Substitutions in a minibinder against a Staphylococcus auricularis N-acetyltransferase

Target sequence: MRRIKAEDNEWIMTIAQLHETQLYEQGFVSEVTSFSTGLRAEMIYRRLYYEDDLIEAVFDHDQLAGVVWGHYDDQNQTVLIEFLYVEPEYRHQHIGTQLKQNLEQWAKEQGASAITSTVKVHNTEMVRLNQHLGYDIDQYVMRKSLTTDSEPNDKE

Starting binder, 67 residues: MVMTRAELKEIFPDASDGFLDFLQRYLQKELKNVKDPEEREEITEKILKEARVFLKEYRAIFGSQYQ

The site centered on a target helix bearing Phe35, Leu39 and Glu42, and on the loop before it, Phe28 to Thr33. The binder met it with its second and third helices. All structures were modeled, so every effect on binding described here is a prediction rather than a measurement.

1. Tyr26→Asn, in binder helix 2, was inferior to the starting baseline by the score. The tyrosine had rested against target Ser34 and Phe35, and the mutant had no reliable pose. A small polar amide probably could not replace the ring's surface.

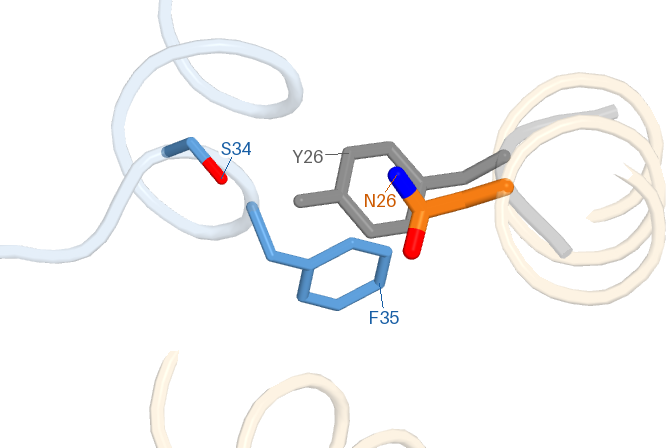
Tyr26→Asn beside target Ser34 and Phe35, with the old side chain gray, the new one orange and target residues blue. Only one of the repeated predictions is pictured each time, with dashes for its possible hydrogen bonds; a bond that most other predictions lack is treated as absent in the text.

2. Leu23→Gln in helix 2, with Tyr66→Trp in the binder's tail, also scored as inferior. Leu23 had touched target Phe35, whereas Tyr66 only grazed target Arg47. Placement became uncertain, perhaps from added polarity beside Phe35, though neither substitution was tested alone.

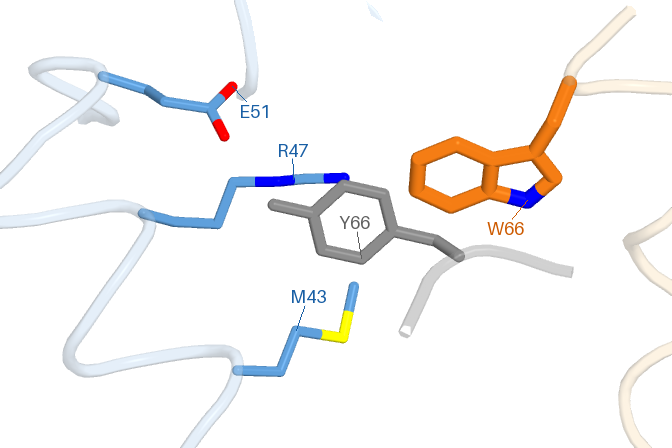
Tyr66→Trp overlaid on the earlier pose, near target Met43, Arg47 and Glu51.

3. Tyr26→Arg gave an inferior score. No dependable pose replaced the packing on target Ser34 and Phe35. With both asparagine and arginine faring poorly, this position seemed to prefer a ring to a polar or charged chain.

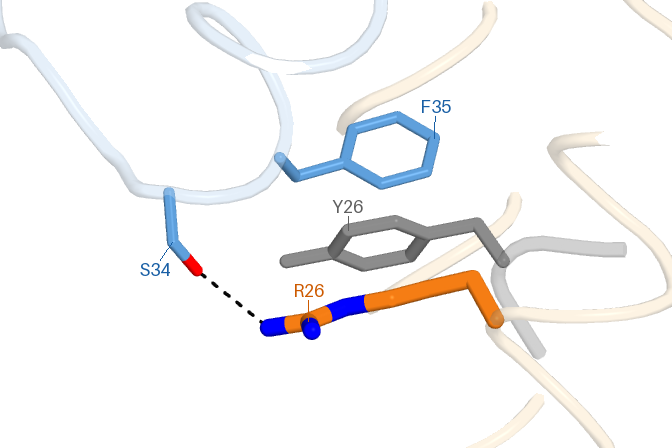
Tyr26→Arg beside target Ser34 and Phe35.

4. The mutant combining Leu23→Lys with Glu57→Met, in helix 3, was inferior. Leu23 had lain against target Phe35, while Glu57 touched target Val29 and hydrogen-bonded to Ser30, including its backbone. Either the new charge or the loss of those bonds could explain the unresolved pose.

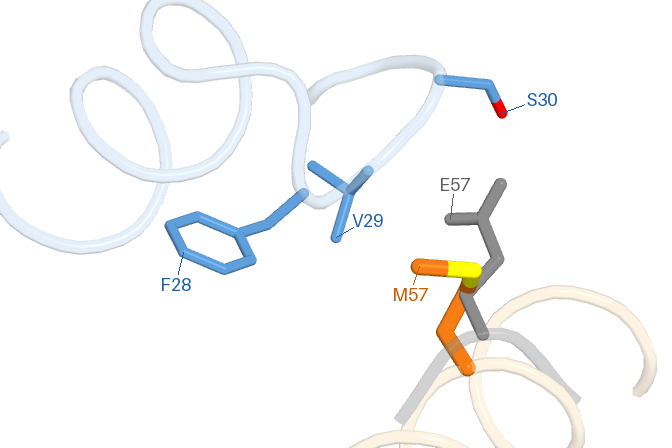
Glu57→Met overlaid on the earlier pose, near target Phe28, Val29 and Ser30.

5. Glu50→Leu, in helix 3, left the score essentially unchanged. Glutamate had contacted target Thr33 and Phe35; leucine, in a different pose, kept only Phe35. The greasier side chain brought no evident benefit, and the starting design remained the baseline.

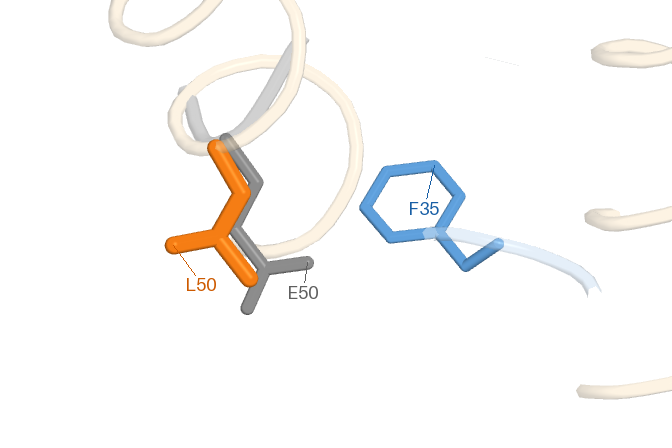
Glu50→Leu near target Phe35, with the old binder overlaid on the new pose.

6. Gly18→Phe in helix 2, with Ile61→Arg in helix 3, was far superior by the score and became the baseline. Glycine had made no steady contact, but in the shifted pose phenylalanine lay against target Leu39, Glu42, Met43 and Arg46. Arg61 gave up isoleucine's contact with target Phe28 and approached the like-charged target Arg40. The ring's new packing was the likelier source of the gain, although the pair was not separated.

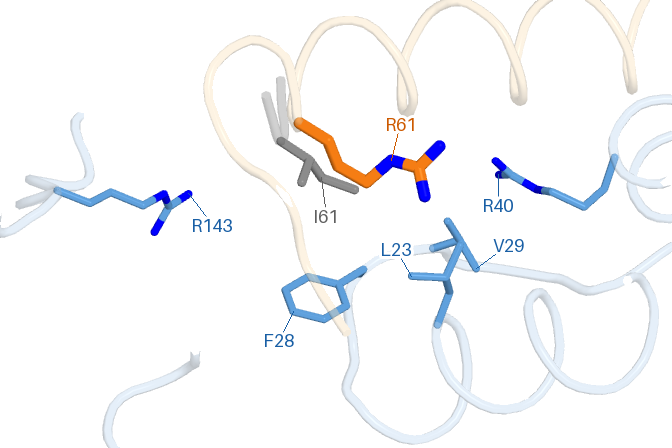
Ile61→Arg among target Leu23, Phe28, Val29, Arg40 and Arg143.

7. Ala51→Glu in helix 3, with Tyr66→Leu, proved far inferior. Ala51 had sat against target Phe35, and Tyr66 merely brushed target His19, Leu23, Glu82 and Thr118. The mutant could not be placed confidently, plausibly because a carboxylate was forced against the Phe35 ring.

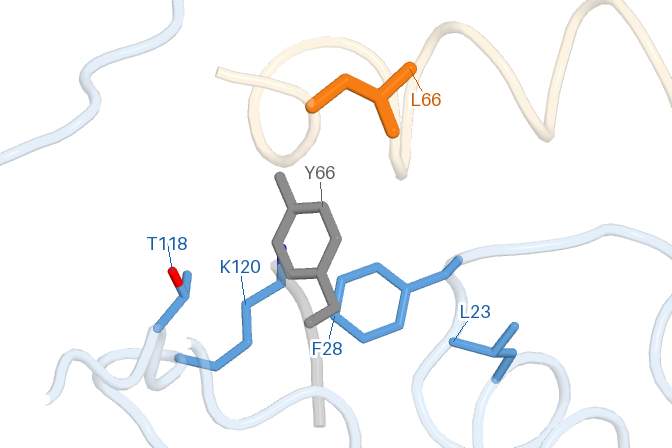
Tyr66→Leu overlaid on the earlier pose, near target Leu23, Phe28, Thr118 and Lys120.

8. Glu57→Trp with the C-terminal Gln67→Val scored as inferior. Tryptophan kept contact with target Val29 but lost the hydrogen bonds to Ser30. Gln67 had packed against target Ile81 and bonded to its backbone, whereas valine hardly reached target Leu39. The shifted pose also brought binder Tyr66 onto target Met43 and binder Arg61 near target Arg143, a possible repulsion.

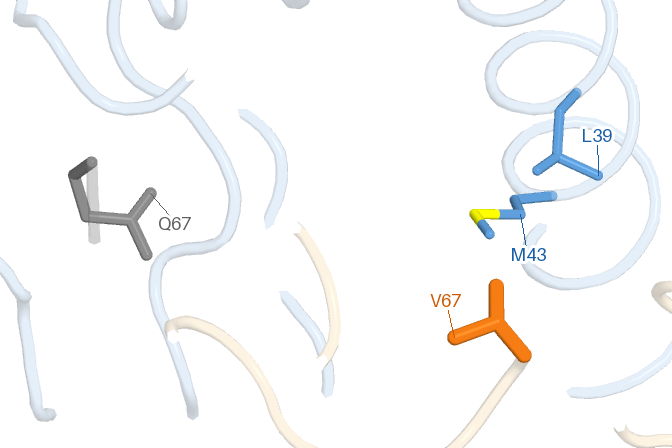
Gln67→Val near target Leu39 and Met43, with the old binder overlaid on the new pose.

9. Phe54→Leu with Glu57→Pro, both in helix 3, was far inferior. In a different pose, position 54 kept target Leu39 but lost Phe35 and Ser36, and position 57 lost its hold on target Val29 and Ser30. Proline may also have distorted the helix, but the two effects could not be separated here.

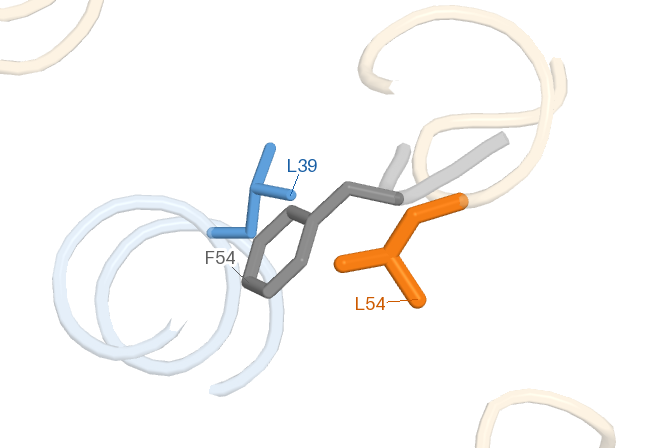
Phe54→Leu near target Leu39, with the old binder overlaid on the new pose.

10. The score fell far below the baseline for Glu50→Trp with Val53→Ala, also in helix 3. Glu50 had touched target Thr33, and Val53 had skimmed target Ser30 and Glu31. No credible pose emerged; the bulky indole may have crowded this edge, or alanine may have removed support.

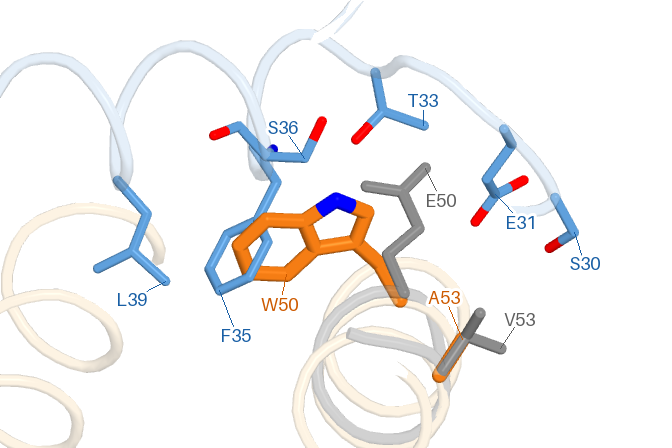
Glu50→Trp and Val53→Ala overlaid on the earlier pose, near target Ser30, Glu31, Thr33 and Phe35.

11. Glu57→Arg alone was far inferior. The packing on target Val29 and Ser30 and the hydrogen bonds to Ser30 gave way to an uncertain pose. Arginine's side chain donates hydrogen bonds, suggesting that this loop needed an acceptor, a role that methionine, tryptophan and proline would also fill poorly.

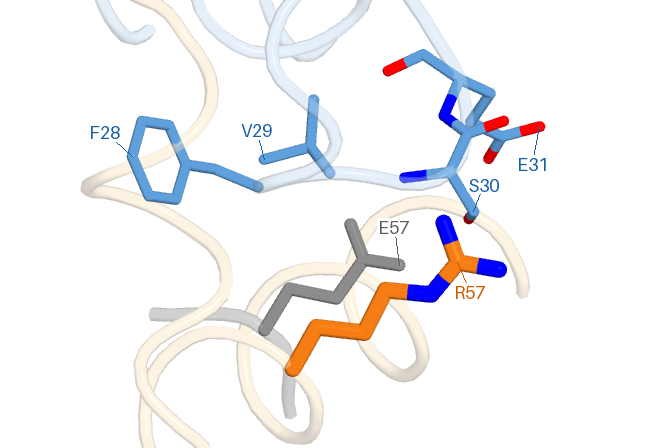
Glu57→Arg overlaid on the earlier pose, near target Phe28, Val29, Ser30 and Glu31.

12. Glu50→Met was inferior by the score. Its contact moved from target Thr33 to Phe35 as the pose shifted. Binder Asp14 and Ser16 gained backbone hydrogen bonds with target Tyr50 and Glu42, respectively, but binder Phe18 lost target Leu39, Glu42 and Arg46. That loss may explain why methionine was costly where leucine, tested before Phe18 existed, was neutral.

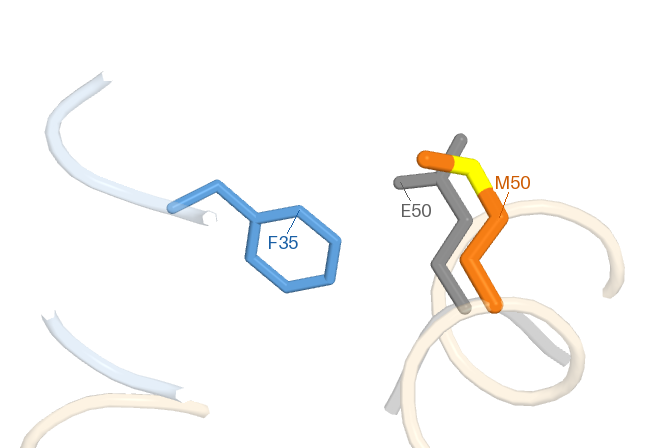
Glu50→Met near target Phe35, with the old binder overlaid on the new pose.

13. Phe18→Leu with Arg61→Lys yielded an inferior mutant. With the pose shifted, leucine retained target Glu42, Met43 and Arg46 but not Leu39. Lysine touched target Phe28 instead of approaching Arg40. Relieving that charge clash was not enough, perhaps because leucine covered less of the helix.

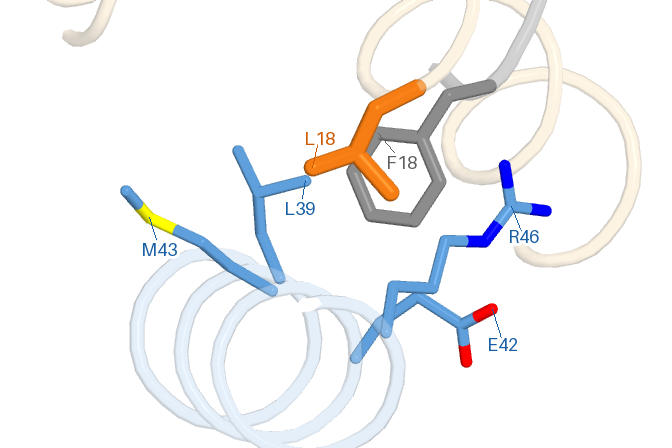
Phe18→Leu beside target Leu39, Glu42, Met43 and Arg46.

14. Ala51→Phe with Gln65→Ser, in the tail, ranked far inferior. Position 51 still touched target Phe35, but binder Phe19 lost that residue and binder Phe54 lost target Ser36, suggesting that the added ring displaced its neighbors. Position 65 stayed marginal, grazing target Leu80 and Thr118 instead of Glu82 and Thr118.

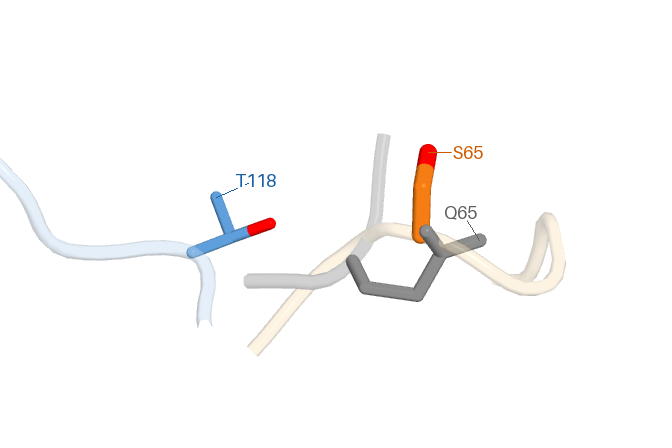
Gln65→Ser near target Thr118, with the old binder overlaid on the new pose.

15. Gln65→Lys was about level with the baseline and was not kept. Lysine turned a faint contact with target Glu82 into a salt bridge, but also neared target Arg47, so attraction and repulsion may have canceled. The shifted pose added contacts from binder Tyr58 to target Glu20, Leu23 and Val29 without a net gain.

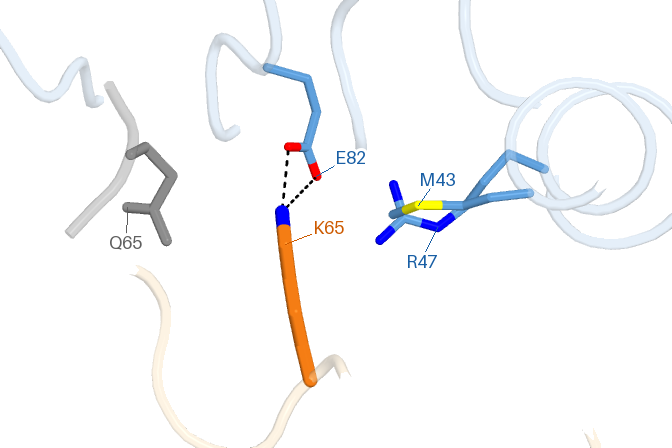
Gln65→Lys near target Met43, Arg47 and Glu82, with the old binder overlaid on the new pose.

16. Tyr26→Phe was superior by the score and was carried forward. The ring still lay against target Ser34 and Phe35, though the hydrogen bond to the Phe35 backbone disappeared. As the pose shifted, binder Tyr58 packed against and bonded to target Arg40, and binder Arg61 bonded to the backbone of target Phe28. The ring, absent from asparagine and arginine, apparently mattered more than the hydroxyl.

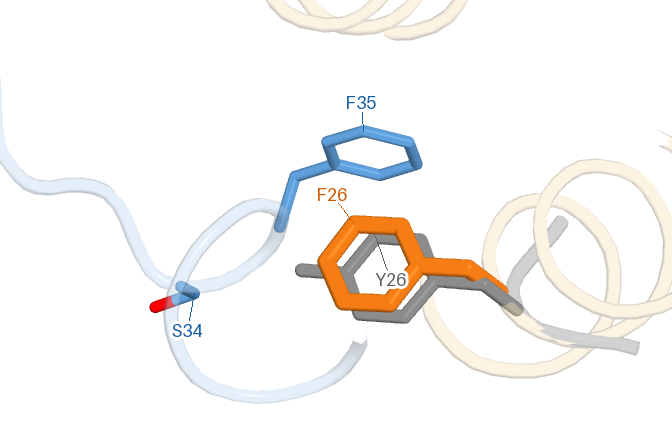
Tyr26→Phe beside target Ser34 and Phe35.

17. Gln28→Lys in helix 2, with Phe54→Leu, scored as superior and became the baseline. Binder position 28 had no steady contact before or after, and leucine preserved the packing on target Phe35, Ser36 and Leu39, which pointed to proline as the main problem in mutant 9. In the shifted pose, binder Arg61 traded its bond to target Phe28 for a Glu20 salt bridge and contact with Val29. Binder Tyr58 left target Arg40, and binder Arg25 neared target Arg46. The new salt bridge may have helped, but neither substitution could be credited alone.

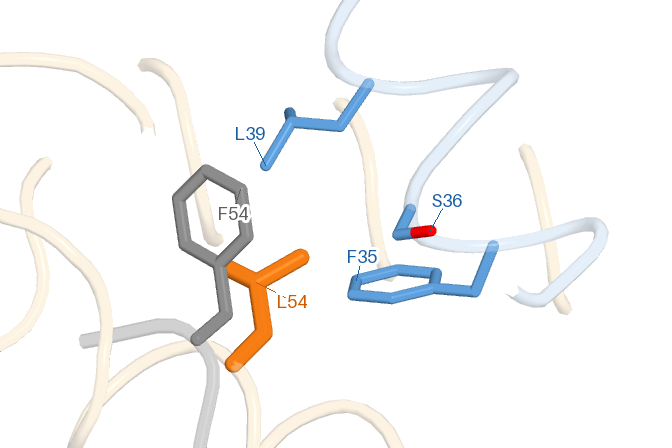
Phe54→Leu beside target Phe35, Ser36 and Leu39.

Mutant 17 was the best overall, far superior to the start by the score and with a confidently predicted interface. It carried Gly18→Phe, Tyr26→Phe, Gln28→Lys, Phe54→Leu and Ile61→Arg.

Final binder: MVMTRAELKEIFPDASDFFLDFLQRFLKKELKNVKDPEEREEITEKILKEARVLLKEYRARFGSQYQ

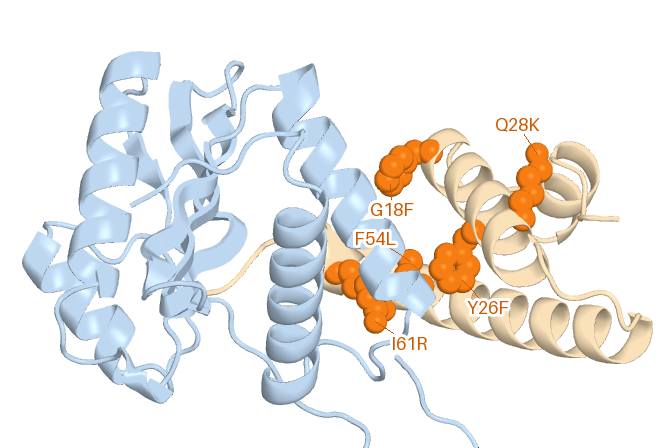
The final complex, with the target pale blue, the binder pale orange and side chains that differ from the start as orange spheres.

The predictions favored a nonpolar cradle around target Phe35 and Leu39, built from binder Phe19, Phe22, Leu23, Phe26, a small Ala51 and Leu54. They also favored an aromatic ring at binder position 18, reaching target Met43 and Arg46, and glutamate at 57 to accept hydrogen bonds from target Ser30. The final model added salt bridges from binder Arg25 to target Glu42 and from binder Arg61 to target Glu20. Binder Phe62 covered target Leu39, Arg40 and Met43, and binder Gln67 bonded to target Lys100, Ser117 and Thr118, though none of these additions was tested in isolation.

The predictions disfavored polar or charged replacements at binder position 26 and every replacement tried at 57, and none at 50 improved on glutamate. On the weaker evidence of paired substitutions, they also argued against polarity at 23 and against charge or bulk at 51.